# Mutating a nanobody against a Dabb family protein

The target was a Dabb family protein from Actinomycetes, possibly just one domain of it: MLRHIVLVKSDHPEVEKVLNDLPSLIGQVPGLVEVTVAQDHGSMNRGYDRLFILDFDGPDSLAGWDVHPVHTPIRDTLLALAELIVFDIEAGGDLRQSTPGATHGATEV

The starting binder was a 115-residue nanobody: QVQLQESGGGLVQAGGSLRLSCAASGSAVSDNAVTWYRQAPGKQREWVATMFVAIGPMYASSVEGRFTLSRDNAKNTVYLQMNSLKPEDTAVYYCNLVKNEVHYWGQGTQVTVSS

The site was largely helical. It took in target residues from Glu14 to Leu25, the following loop of Ile26, Gly27 and Gln28, a second helical patch from Pro69 to Ile74, and Val37 on a strand. The nanobody's CDR2 spanned the helical patches, CDR3 lay near target Pro23, and framework residues Tyr37 and Trp47 met the loop. Numbering is sequential along each chain and follows no antibody scheme.

All structures and outcomes here were computed, so even a believable effect on binding remains an unmeasured prediction. Each step mutated the working design, meaning the best so far, and was compared with it.

## 1. Phe52His

Phe52His ranked worse than the starting nanobody. The CDR2 phenylalanine had rested against target Asp21, Leu25 and Val70, bridging the helical patches. The histidine variant could not be placed reliably, so its contacts are unknown, but a smaller, more polar ring may have suited the leucine and valine poorly.

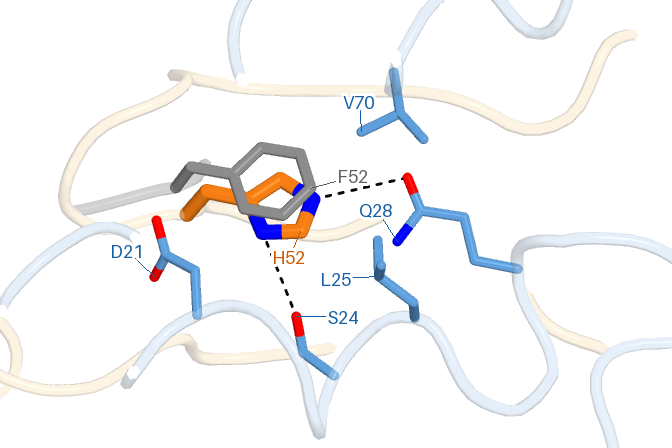
Phe52His beside target Asp21, Ser24, Leu25, Gln28 and Val70, with the old side chain gray, the new one orange and target residues blue. Only one of the repeated predictions is pictured each time, with dashes for its possible hydrogen bonds; the text counts only contacts that most of the models share.

## 2. Ala33Asn, Ala54Tyr and Met58Phe

Together, Ala33Asn, Ala54Tyr and Met58Phe underperformed in silico. In CDR1, Ala33 had grazed target Asp21 and Ser24. In CDR2, Ala54 had sat against target Lys17 and Val18 with its backbone hydrogen-bonded to Asp21, while Met58 covered Pro69, Val70 and Pro73. All three side chains grew, making crowding plausible, but no dependable pose emerged and no single mutation can be blamed.

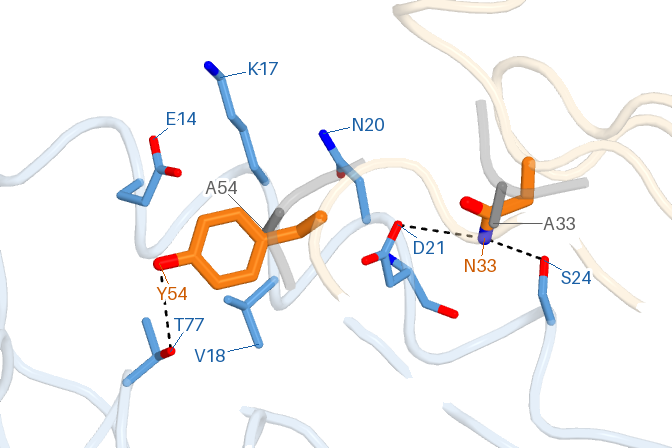
Ala54Tyr and Ala33Asn with target Glu14, Lys17, Val18, Asn20, Asp21, Ser24 and Thr77.

## 3. Ala33Gly

Ala33Gly left the ranking essentially unchanged. Without the methyl group, the position kept only a faint touch on target Ser24. Elsewhere, binder Phe52 reached Ser24, the Ile55 backbone bonded to Asp21 and Glu101 met Thr36, while His103 lost its hydrogen bond to the Pro23 backbone. The methyl apparently mattered little, and the starting design stayed.

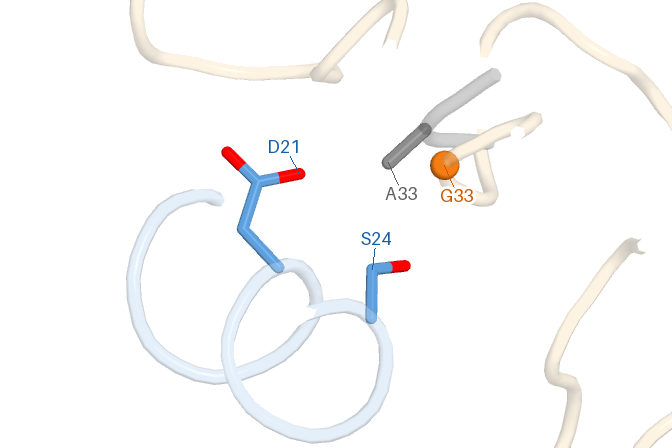
Ala33Gly near target Asp21 and Ser24.

## 4. Phe52Leu

With Phe52Leu, the nanobody ranked worse. Leucine preserved the hydrophobic character but lacked the flat ring that had lain against target Asp21, Leu25 and Val70. The pose was uncertain, so I can only infer that hydrophobicity alone was insufficient.

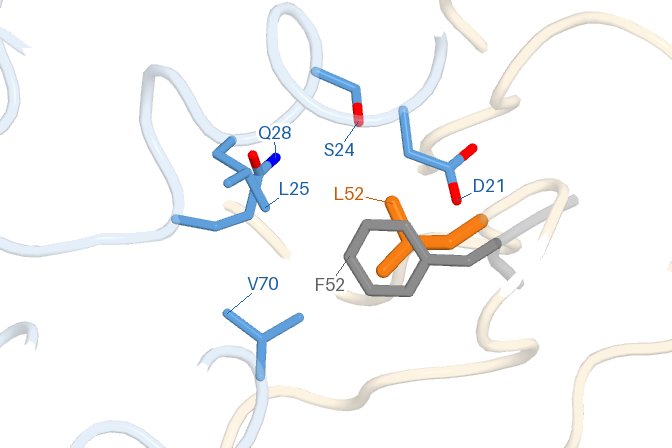
Phe52Leu among target Asp21, Ser24, Leu25, Gln28 and Val70.

## 5. Phe52Val

Phe52Val underperformed the working design in silico and gave no trustworthy complex. Valine is short and branches near the backbone, so it probably could not span the distance between target Leu25 and Val70 as phenylalanine had.

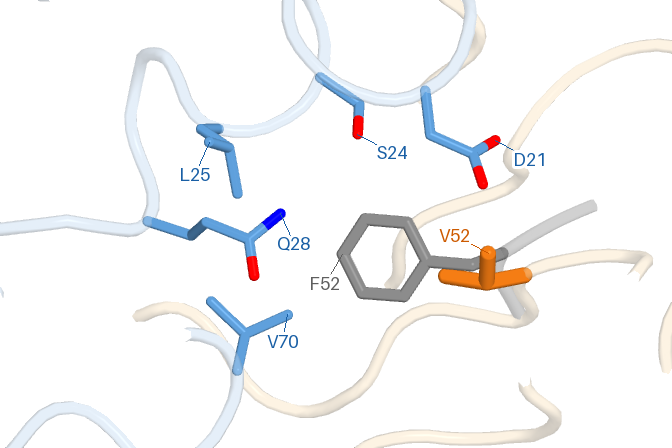
Phe52Val, overlaid on the earlier design's pose, with target Asp21, Ser24, Leu25, Gln28 and Val70.

## 6. Ile55His

Ile55His ranked far better and became the working design. The CDR2 isoleucine had offered only nonpolar contact to target Pro73 and Ile74. Histidine kept that packing and added hydrogen bonds to the Pro73 backbone and to Thr77. Binder Trp47 also picked up target Val70, though His103 left Ile26. The gain likely came from a ring that could both cover a hydrophobic surface and satisfy polar groups at its edge.

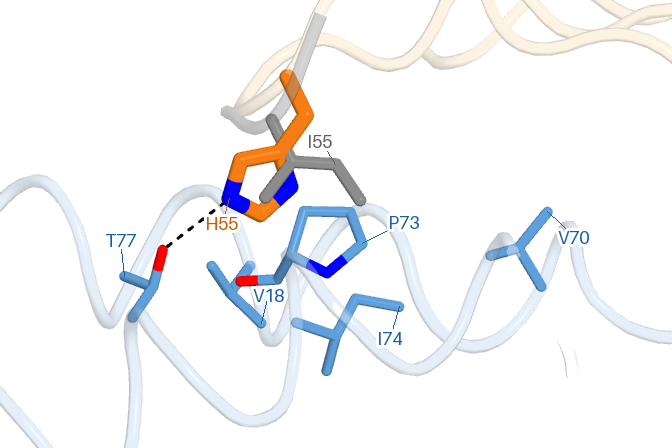
Ile55His with target Val18, Val70, Pro73, Ile74 and Thr77.

## 7. Phe52Lys, Val53Ala and Val98His

The combination of Phe52Lys, Val53Ala and Val98His ranked far worse than the His55 design. Besides replacing the bridging ring, it shortened Val53, which had leaned on target Lys17, and put a polar ring where CDR3 Val98 had met Pro23 and Ser24. No reliable pose resulted. Placing a charge beside Leu25 and Val70 could have been costly, even with Asp21 nearby, but the three effects cannot be separated.

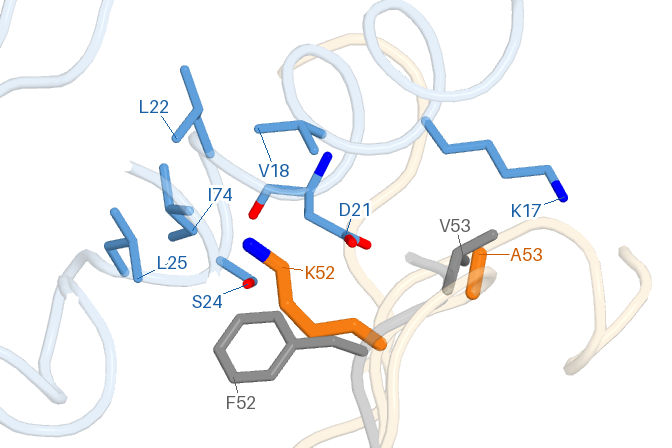
Phe52Lys and Val53Ala, overlaid on the earlier design's pose, with target Lys17, Val18, Asp21, Leu22, Ser24, Leu25 and Ile74.

## 8. Phe52Leu

Made in the His55 background, Phe52Leu underperformed by a wide margin in silico. The modelled complex was again too uncertain to read. The added hydrogen bonds at position 55 apparently could not stand in for the ring's contacts with target Asp21, Leu25 and Val70.

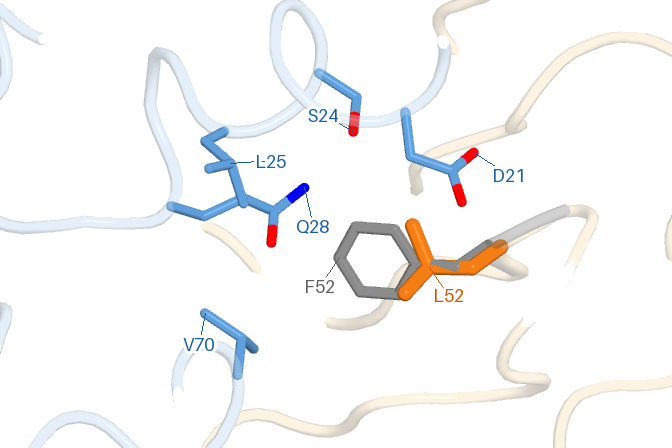
Phe52Leu, superposed on the earlier design's pose, with target Asp21, Ser24, Leu25, Gln28 and Val70.

## 9. Met58Tyr

Met58Tyr ranked far worse than the working design. Methionine had lain across target Pro69 and Val70, whereas the tyrosine variant found no convincing placement. A flexible chain can mould itself to a shallow surface, and a rigid ring may have fitted less easily in this version of CDR2.

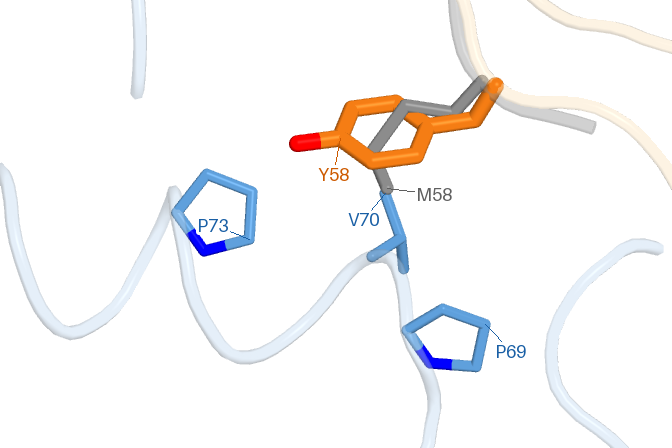
Met58Tyr beside target Pro69, Val70 and Pro73.

## 10. Phe52Tyr

The Phe52Tyr variant ranked far worse. It kept the aromatic ring and added only a hydroxyl, yet its pose could not be established. The space bounded by target Asp21, Leu25 and Val70 may have offered neither room nor a partner for that group. With the other replacements, this suggested a need for both phenylalanine's shape and its nonpolar character.

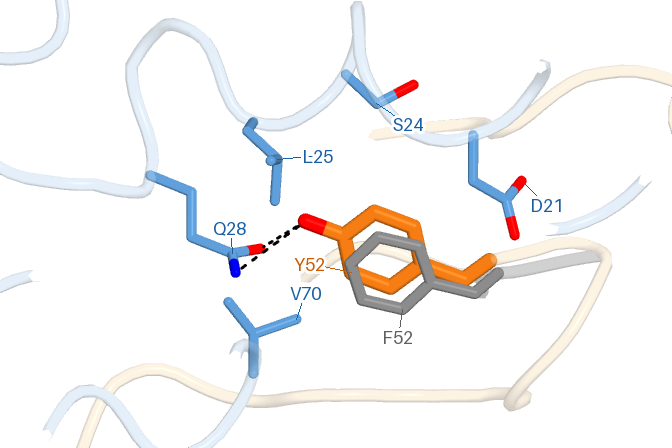
Phe52Tyr among target Asp21, Ser24, Leu25, Gln28 and Val70.

## 11. Glu101Ala

Glu101Ala outperformed the working design in silico and was carried forward. The CDR3 glutamate had touched target Pro23 and Val37 and hydrogen-bonded to the Val37 backbone. Alanine retained only the Pro23 contact, so the contacts alone do not explain the gain. Perhaps stripping water from a carboxylate beside these nonpolar residues had cost more than the bond repaid.

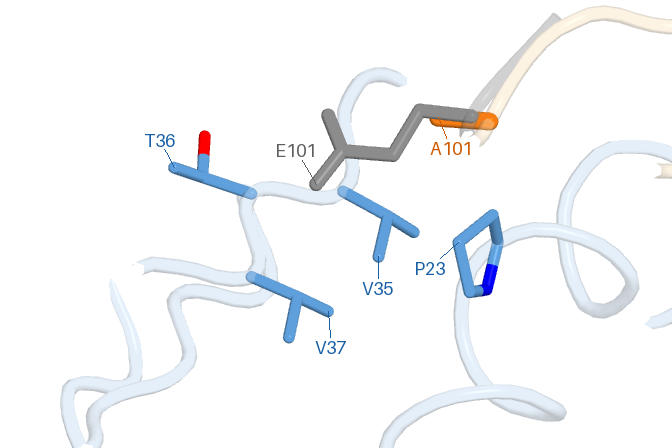
Glu101Ala near target Pro23, Val35, Thr36 and Val37.

## 12. Met58Tyr

Added to the design with His55 and Ala101, Met58Tyr ranked far worse. This time the pose was interpretable: tyrosine kept target Val70 but traded Pro69 for Pro73. Binder Trp47 gained contacts with His68 and Pro69 and a hydrogen bond to Gln28, while His55 lost Ile74. The ring may have disturbed the seating of His55, which would make the penalty dependent on its neighbours.

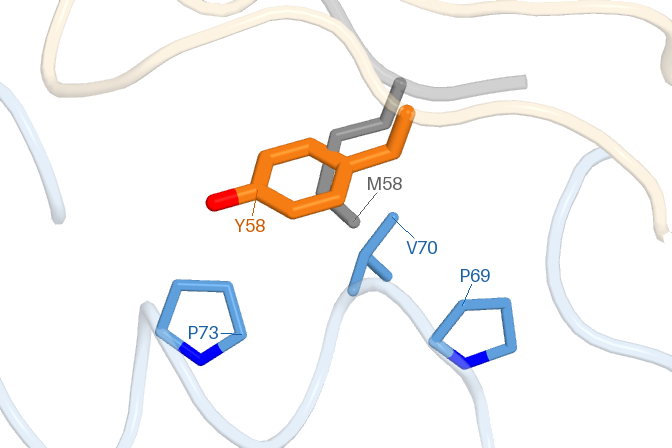
Met58Tyr with target Pro69, Val70 and Pro73.

## 13. Asp31Glu

Asp31Glu made no appreciable difference to the ranking and was not kept. Neither acid at this CDR1 position engaged the target consistently, so lengthening the side chain while preserving its charge presumably left the interface alone.

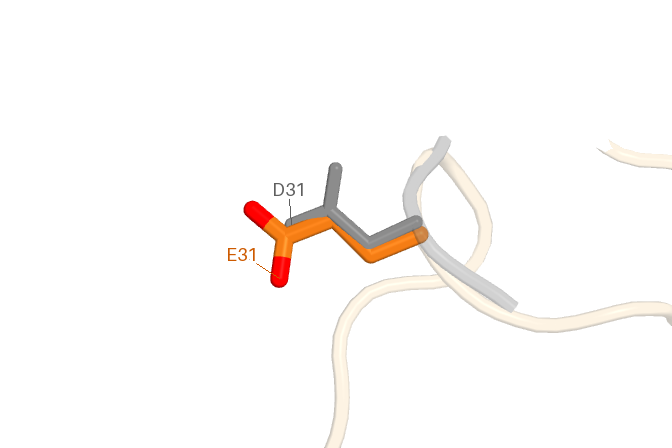
Asp31Glu, with no target residue near enough to be drawn.

## 14. Ala33Ser

Ala33Ser underperformed in silico. Where alanine had merely brushed target Asp21 and Ser24, serine formed a hydrogen bond to Asp21, so the loss is not obvious from the contacts. That aspartate already accepted bonds from the CDR2 backbone, and another donor may not have repaid the cost of leaving water.

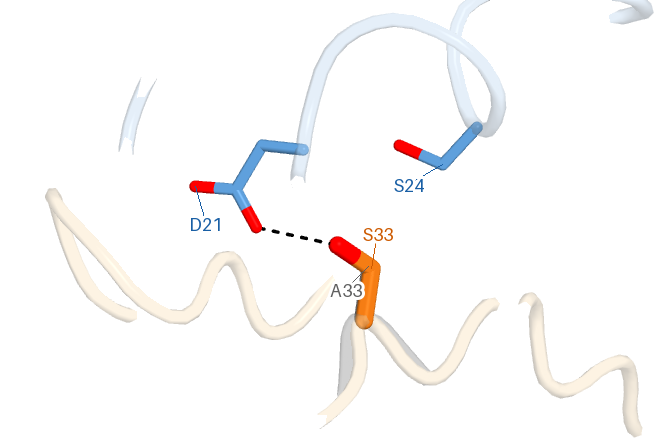
Ala33Ser beside target Asp21 and Ser24.

## 15. His55Ile, Pro57Thr and Met58Tyr

His55Ile, Pro57Thr and Met58Tyr together ranked better, and all three entered the working design. The restored isoleucine gave up histidine's hydrogen bonds to target Pro73 and Thr77, but still covered Pro73 and Ile74, and now touched Asp21 and bonded to it through the backbone. Thr57, like the proline, made no lasting target contact. Tyr58 held Val70 without Pro69.

Elsewhere, binder Phe52 extended to target Ser24 and Gln28, Trp47 exchanged Val70 for Gly27, Tyr37 left Gly27, and Val98 left Ser24. Removing the proline may have let CDR2 settle differently, or tyrosine may simply have paired better with isoleucine. No variant isolated these effects, so the credit belongs to the set.

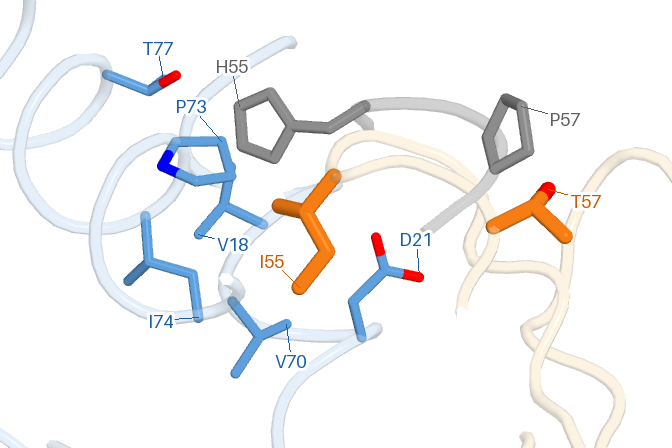
His55Ile and Pro57Thr with target Val18, Asp21, Val70, Pro73, Ile74 and Thr77.

## 16. Val53Thr

Val53Thr ranked far worse than the working design. Threonine kept the backbone bond to target Asp21 and added a side-chain bond to it, but lost valine's packing against Lys17. Binder Ile55 lost its hold on Asp21 and His103 left Pro23, although Tyr37, Val98 and Ala101 picked up contacts with Gly27, Ser24 and Pro23, respectively. The hydroxyl may have competed with the backbone for Asp21 while sacrificing nonpolar contact with the lysine's hydrocarbon stem.

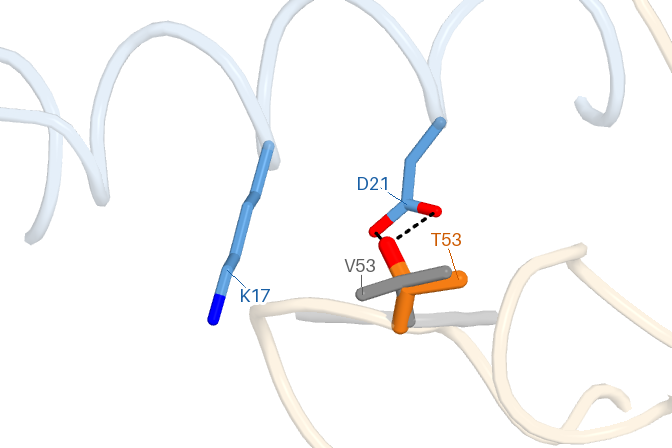
Val53Thr beside target Lys17 and Asp21.

## The final design and the target's preferences

The best design came from step 15 and ranked far better than the start, with a confidently predicted interface. Its net mutations were Pro57Thr, Met58Tyr and Glu101Ala: QVQLQESGGGLVQAGGSLRLSCAASGSAVSDNAVTWYRQAPGKQREWVATMFVAIGTYYASSVEGRFTLSRDNAKNTVYLQMNSLKPEDTAVYYCNLVKNAVHYWGQGTQVTVSS

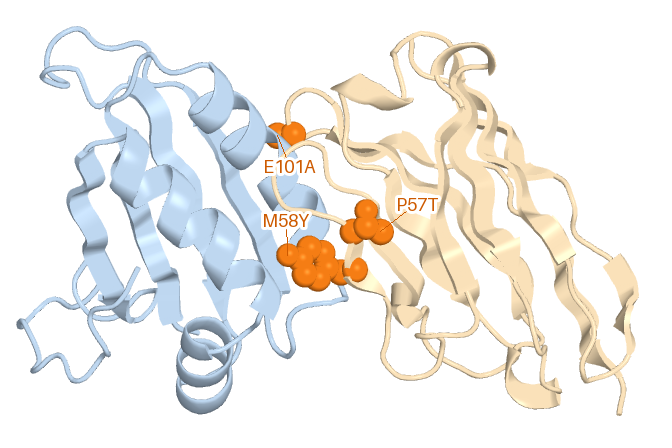
The final complex, with the target pale blue, the binder pale orange and side chains that differ from the start as orange spheres.

The predictions favored an interface centred on CDR2. Binder Phe52 lay between target Leu25 and Val70, and every variant replacing it ranked worse. Nonpolar Val53 and small Ala54 sat by target Lys17, while the backbone of residues 53 to 55 bonded to Asp21. Around this core, binder Tyr37 bonded to the target Ile26 backbone, Thr50 bonded to Gln28, Trp47 covered Gly27 and Gln28, and Val98 and His103 met Pro23. These supporting positions were never varied alone.

Positions 55, 57 and 58 were best treated as a unit facing target Val70, Pro73 and Ile74. The models favored histidine at 55 alongside Pro57 and Met58, and favored Ile55, Thr57 and Tyr58 still more. They also preferred alanine to glutamate at 101, and a small residue, alanine or glycine, at 33. The changes to avoid, by these predictions, were replacing Phe52, combining Tyr58 with His55 and Pro57, and aiming extra hydroxyls at target Asp21 from positions 33 or 53.